Q: The target is DprA-like DNA processing chain A, from unclassified Caudoviricetes.

Target sequence: MTRVLVTGGRHYEDEQRVILELAKFVARYGETLIVIHGDCPTGADRFANTFCETFKVPMLKWPAKWDQFGKSAGYRRNAHMLKYGQPTHGLVFPGGEGTAHMRKLMEDDGDIDVCVIP

Starting nanobody: QVQLQESGGGLVMTGGSLRLSCAVSGRTSSIKILAWFRQAPGKEREFVSGMIPKYDVAYSADSVKDRFTISRDKTKNTVYLQMNSLKPEDTAVYYCAASTDNAIFLSQKAKYIDYWGQGTQVTVSS

Backbone model:
């Protein structure tokens, strides 16, 4: 079973690139693919969410609890995605500190195949 | 309602290249995914390459991903398959296909394809 965690900046604008990379994963892994993302309303998460809804790909969403945890909510959500999402692959689009944090968590795990998109 | 007509098949030497064309006509607005499949003797039709015309996004099966490229001429309603570095294993009848369903995974299965072309033979000799 393949579980690809998508991460990237909330200001990332290249939707066509997100569609391309995710379509490649669907073509390769087929019906065993599940997409994991942080459910940010903008950027890479939004594009991943729209892709999965449009093209009928299973997904797991992990919204940050900004009202409850404030500035730390993104980091907490990232840790939960790793621990409970159990990703096998990472797809990292350009982003800021939250994206860098998620990338580092996946790379430090040692068992996740991380692809960084320039 | 949708009609697909392939052309460009033929005999080619190992290592050679060939470009297949597929003319798409009829009620093309219903098409969500365009694809190429192939069928070798004694085998089932298998997915080769696909594209999402709305986003101009293309993808290929692992077995051909570095050698075959699907593309589309938006002005001529024509879909292409550029085949490079051909091998005897690529010998098959190649089919143009169209799906009206957005489910990318299902569109890679011949069972769920809505429209087929007649097929064009590609033979790769040693």
């Amino acid at each position: 079973m393949t579980r690809v965690l998508v991460t990237g900046g909330r200001h990332y604008e290249d939707e066509q690139r997100v569609i391309l990379e995710l379509a490649k994963f669907v073509a390769r892994y087929g019906e065993t693919l599940i997409v994991i993302h942080g459910d940010c309303p903008t950027g890479a998460d939004r594009f991943a969410n729209t892709f999965c809804e449009t093209f009928k790909v299973p997904m797991l969403k992990w919204p940050a609890k900004w009202d409850q945890f404030g500035k730390s909510a993104g980091y907490r959500r990232n840790a939960h995605m790793l621990k409970y999402g159990q990703p096998t692959h990472g797809l990292v689009f350009p982003g800021g500190e939250g994206t860098a944090h998620m990338r580092k968590l996946m790379e430090d795990d040692g068992d996740i195949d991380v692809c960084v998109i320039p | 309602q949708v009609q697909l007509q392939e052309s460009g098949g033929g005999l080619v030497m190992t290592g050679g290249s060939l470009r297949l064309s597929c003319a798409v006509s009829g009620r093309t607005s219903s098409i969500k995914i365009l694809a190429w499949f192939r069928q070798a003797p004694g085998k089932e039709r298998e997915f080769v390459s696909g594209m999402i015309p709305k986003y101009d996004v293309a993808y290929s099966a692992d077995s051909v991903k570095d050698r075959f490229t699907i593309s589309r001429d938006k002005t001529k309603n024509t879909v292409y398959l550029q085949m490079n570095s051909l091998k005897p294993e690529d010998t098959a009848v190649y089919y143009c296909a169209a799906s009206t369903d957005n489910a990318i995974f299902l569109s890679q299965k011949a069972k769920y394809i809505d429209y087929w072309g007649q097929g064009t033979q590609v033979t790769v000799s040693s």

All structures and binding effects here come from computation rather than measurement.

With residues numbered sequentially along each chain, what does the binder mutation D101Q in CDR3 do?

A: Predicted binding is weaker. D101 forms a salt bridge with the target's K56, whereas the glutamine candidate cannot be placed reliably on the target. Losing the negative charge is the likely cost. The starting design remains the parent, the best design so far and the one that receives the next mutation.

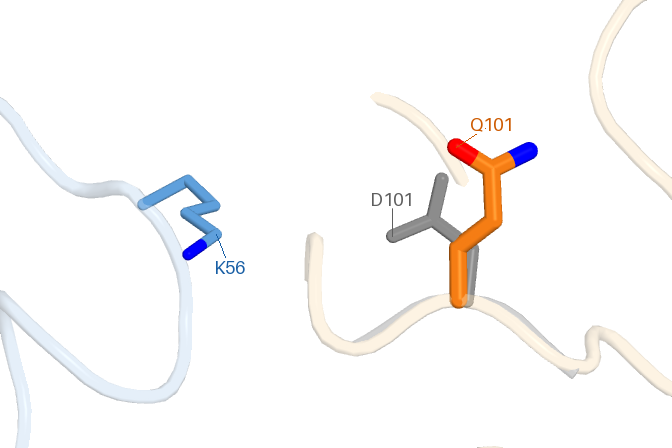
D101Q is shown near target K56, with the old side chain gray, the new one orange and the target blue. These views use one predicted model apiece and draw its polar contacts as dashes; some don't hold up in repeat predictions, and the text doesn't count them.

Q: What about D101Y at the same position?

A: This is expected to reduce affinity sharply. Tyrosine cannot replace the salt bridge to target K56 either, and the model settles on no trustworthy arrangement. Both replacements are neutral, which suggests that the charge matters, and the bulky ring may add a further penalty. The parent keeps D101.

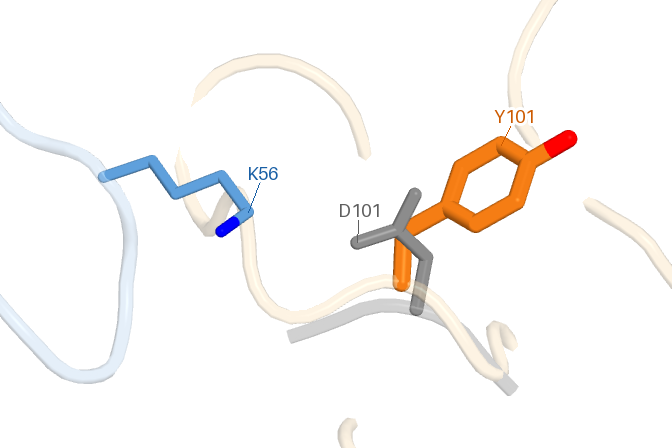
D101Y is shown beside target K56.

Q: How does I104V, also in CDR3, fare?

A: Predicted binding is much weaker, so the mutation is dropped. I104 rests against target V26 and F55, hydrophobic residues on helices, while the valine candidate's placement is uncertain. Valine is shorter by a carbon and may not reach far enough into this patch.

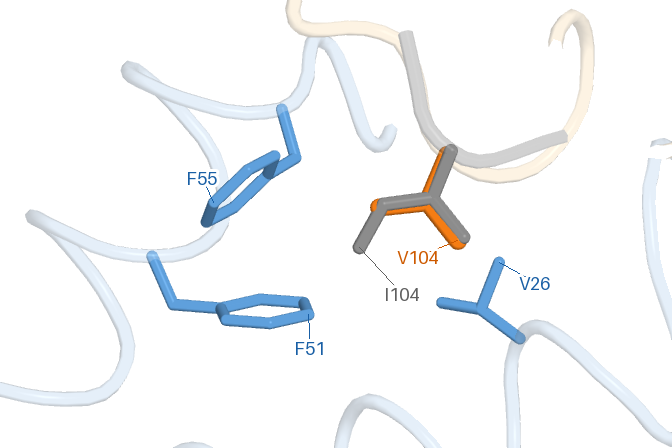
I104V appears with target V26, F51 and F55.

Q: And Y59H, in CDR2?

A: A large reduction in affinity is expected, and Y59 stays. Its ring lies over target A23 and A27, whose small side chains leave a fairly flat stretch of helix. Histidine is smaller and more polar, so it probably covers that surface less well, though there is no dependable structure to confirm this.

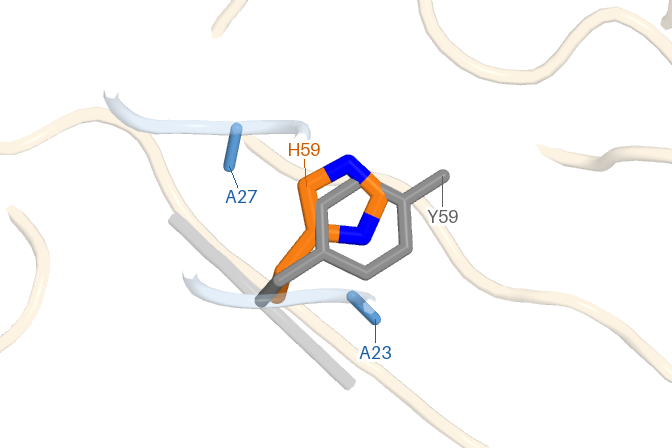
Y59H is shown with target A23 and A27.

Q: What happens with I104L in CDR3?

A: Predicted binding is stronger. Isoleucine contacts target V26 and F55. Leucine keeps V26, reaches target A23 and F51, and has a hydrogen bond between its own backbone and that of F55. The two side chains are the same size, but leucine branches farther from the backbone, which plausibly lets it sit deeper in the patch. This candidate becomes the parent.

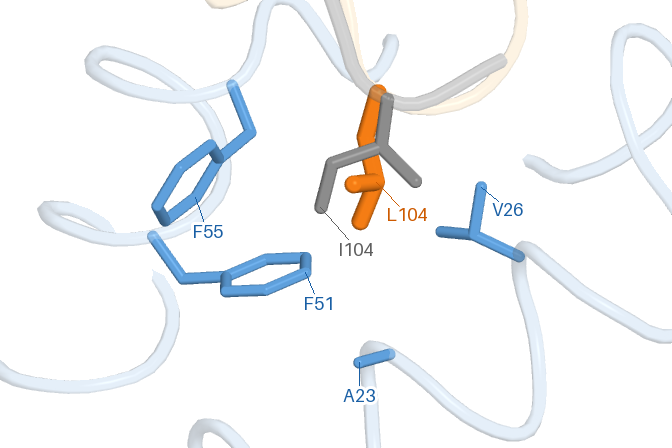
I104L is shown among target A23, V26, F51 and F55.

Q: What does I52N in CDR2 do?

A: It is expected to reduce affinity greatly. I52 leans against the ring of target F55, but with asparagine the binding arrangement is uncertain. A polar amide is costly to remove from water and is probably a poor partner for that ring. The parent retains I52.

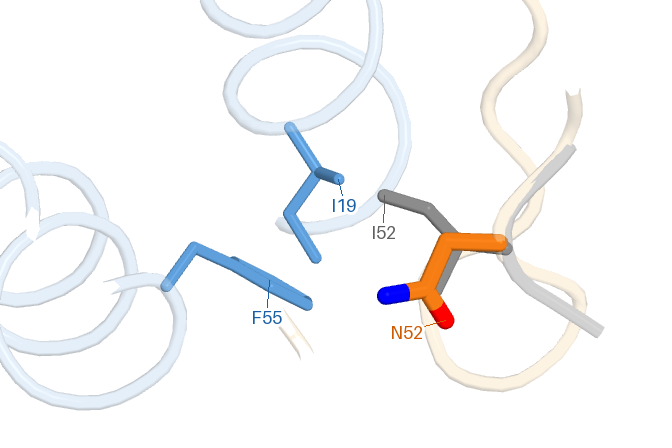
I52N is overlaid on the parent's pose, with target I19 and F55.

Q: How about F105I in CDR3?

A: The prediction is for stronger binding. Like phenylalanine, isoleucine sits against the target loop at G30 and E31. The gains appear nearby: binder Q108 now touches target V26, and binder K109 lies against target E31. The smaller side chain may let this part of CDR3 settle closer. F105I joins I104L in the parent.

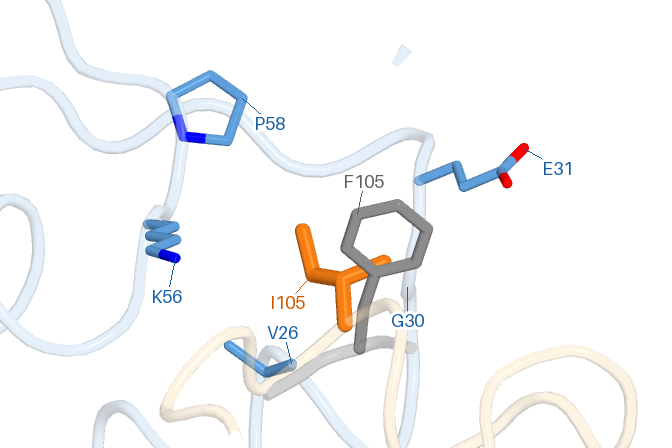
F105I appears with target V26, G30, E31, K56 and P58.

Q: What is the effect of V57Y in the binder's CDR2?

A: Predicted binding is far weaker. The valine nestles against target I19 and L20, and the tyrosine candidate has no convincing placement. A large ring may simply be too much for the space beside this helix. The parent is unchanged.

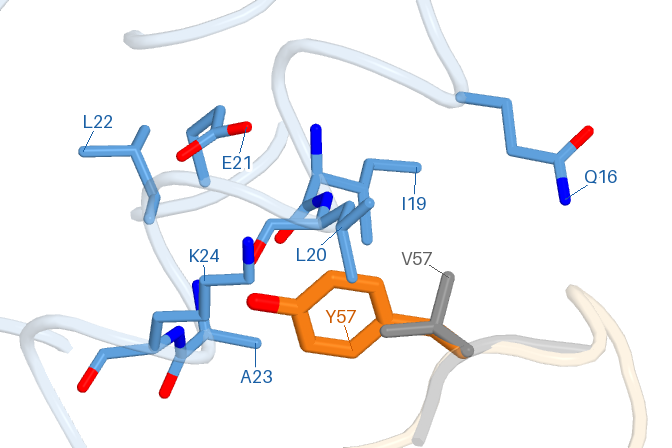
V57Y is overlaid on the parent's pose, with target residues including Q16, I19, L20 and A23.

Q: And N102Y in CDR3?

A: Affinity is expected to fall a long way. In the parent, N102 contacts target T54 and F55. The candidate adopts a different pose, in which tyrosine only grazes target A27. This suggests that the original arrangement cannot accommodate the ring. N102 is kept.

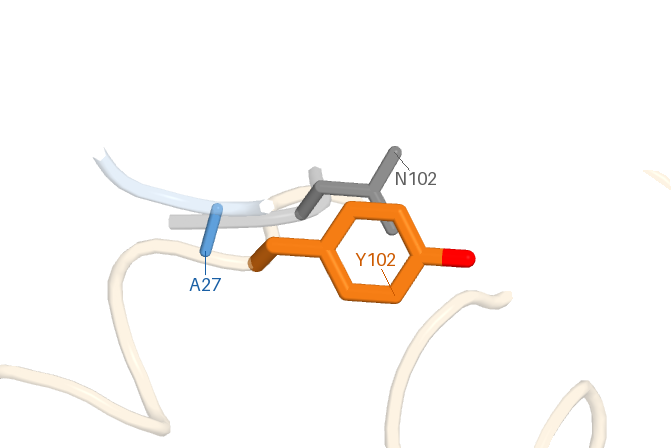
N102Y is shown with target A27, the parent binder being overlaid on the new pose.

Q: What does A103S do, one position along?

A: Predicted binding is essentially unchanged. Serine touches target K56 just as alanine does, and its hydroxyl adds no evident interaction. Binder L104 loses contact with target A23, apparently at little net cost. The mutation is not carried forward.

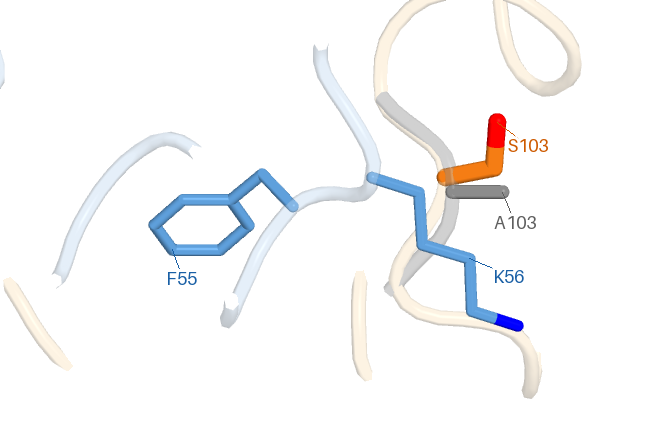
A103S is shown beside target F55 and K56.

Q: What about A103N?

A: This mutation is expected to enhance affinity. Asparagine also lies against target K56, so its own contact does not explain why it outperforms alanine and serine. Elsewhere, binder Q108 gains a hydrogen bond to the backbone of target V26, while binder K109 loses its close packing with target E31. A subtle adjustment of the loop may be responsible. A103N enters the parent.

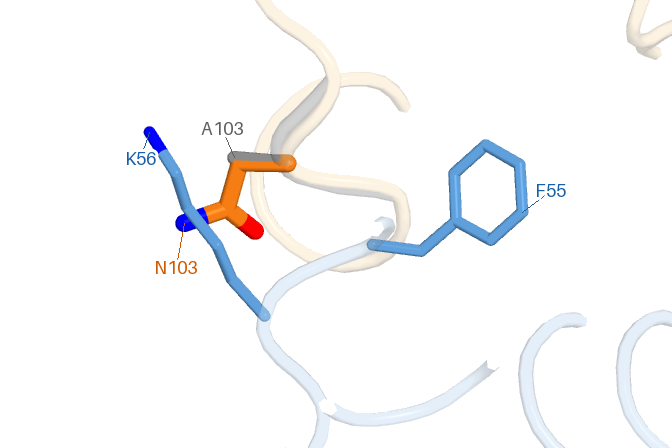
A103N is shown beside target F55 and K56.

Q: How does Q108L in CDR3 turn out?

A: Binding is predicted to be stronger. Glutamine touches target V26 and hydrogen-bonds to its backbone. Leucine gives up that bond but covers both V26 and A27, and binder I105 now reaches the target's V57. On this nonpolar surface, wider hydrophobic contact seems to be worth more than the hydrogen bond. Q108L is carried forward.

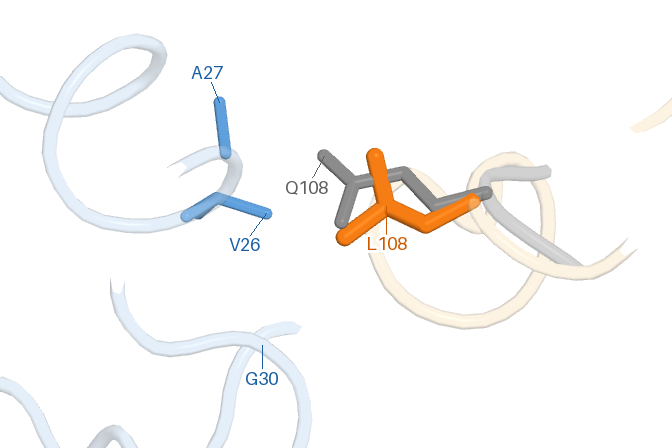
Q108L appears with target V26, A27 and G30.

Q: What happens with L104F?

A: Predicted binding is weaker, so the parent keeps leucine. Phenylalanine preserves the contacts that leucine has in this parent, with target A23, V26, F51 and F55, as well as the backbone hydrogen bond to F55. However, binder I105 loses the target's V57, and binder L108 loses target V26. The larger ring may fit only by nudging its neighbours away.

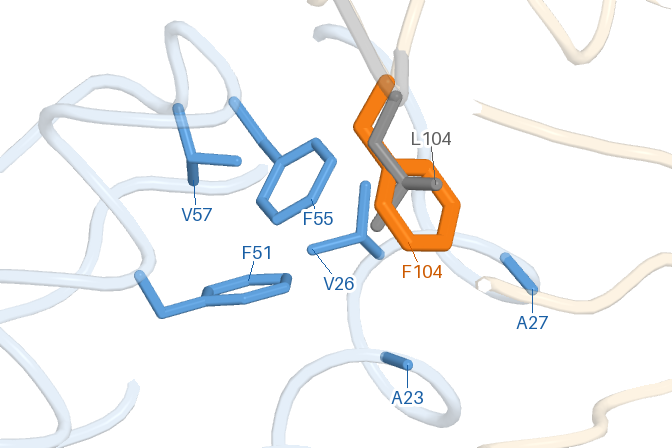
L104F is shown among target A23, V26, A27, F51, F55 and V57.

Q: And I105S in CDR3?

A: It is expected to reduce affinity. Isoleucine contacts the target's G30, E31 and V57, while serine keeps only G30 and E31. A short polar side chain probably cannot supply the hydrophobic reach toward that valine. I105 stays.

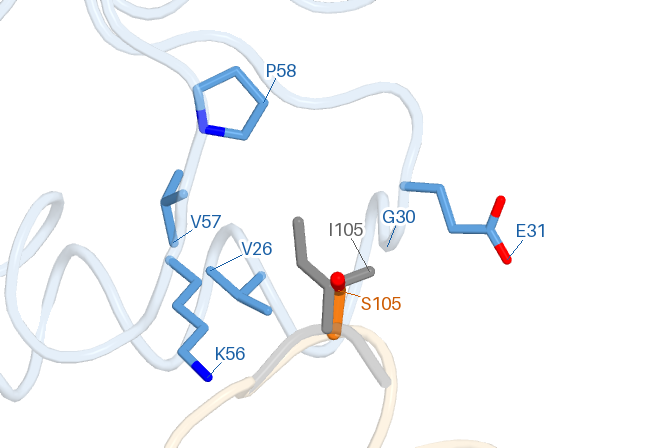
I105S is shown with target residues including G30, E31 and V57.

Q: What does I105Y do?

A: Weaker binding is predicted, and the parent stands. Tyrosine retains contact with target G30 and E31 and adds a hydrogen bond to E31, but it misses the target's V57. Since phenylalanine, serine and tyrosine each compare unfavorably with isoleucine, this site appears to prefer a medium-sized aliphatic side chain.

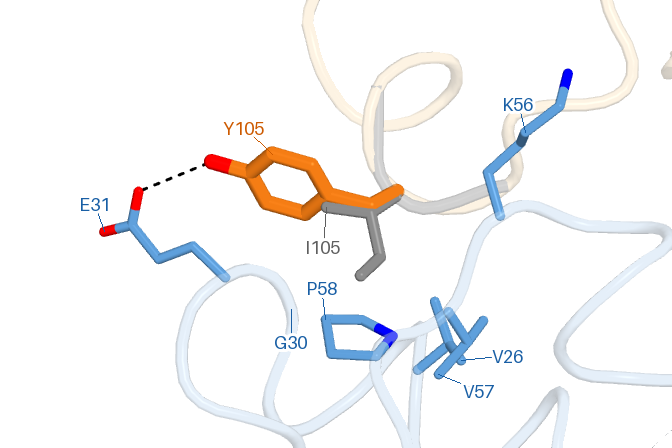
I105Y is shown with target residues including G30, E31 and V57.

Q: Which design is best overall?

A: It is the parent carrying A103N, I104L, F105I and Q108L, all in CDR3. Its predicted binding is much stronger than that of the starting design, and its interface is modelled with confidence.

Final sequence: QVQLQESGGGLVMTGGSLRLSCAVSGRTSSIKILAWFRQAPGKEREFVSGMIPKYDVAYSADSVKDRFTISRDKTKNTVYLQMNSLKPEDTAVYYCAASTDNNLILSLKAKYIDYWGQGTQVTVSS

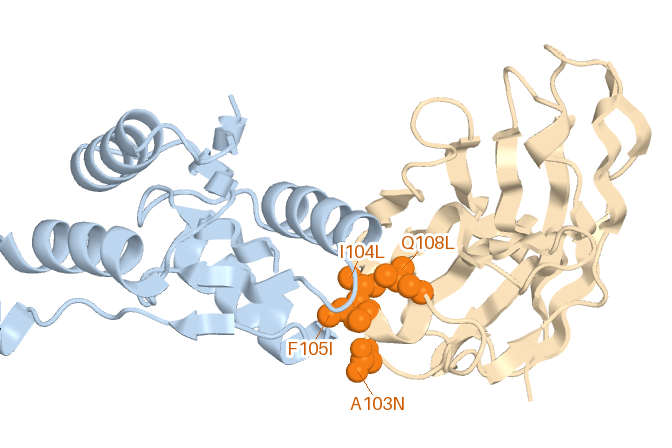
The whole final complex is shown with the target pale blue, the binder pale orange and the side chains that differ from the start as orange spheres.

Q: What does this target want from a binder?

A: The predictions favor closely fitted aliphatic side chains in CDR3. Leucine at binder position 104 suits the patch formed by target A23, V26, F51 and F55, with a backbone hydrogen bond to F55. Isoleucine at 105 meets the target's G30, E31 and V57, and leucine at 108 covers target V26 and A27.

Beside these, they favor a polar stretch of binder: a negative charge at 101 to pair with target K56, a compact asparagine at 102 against target T54 and F55, and asparagine at 103. In CDR2, they favor keeping I52 against target F55, V57 against target I19 and L20, and Y59 across target A23, K24 and A27.

Other modelled contacts are untested by mutation. Binder Y55 touches target I19 and F55 and has a backbone hydrogen bond to target Q16, while binder D62 and K109 form salt bridges with target R28 and E31, respectively.

The predictions argue against removing the binder's charge at 101, shortening the side chain at 104, placing small polar residues at 52 or 105, or using histidine at 59. They also disfavor aromatic rings at binder positions 57, 102, 104 and 105, even where a ring preserves the local contacts or adds a hydrogen bond.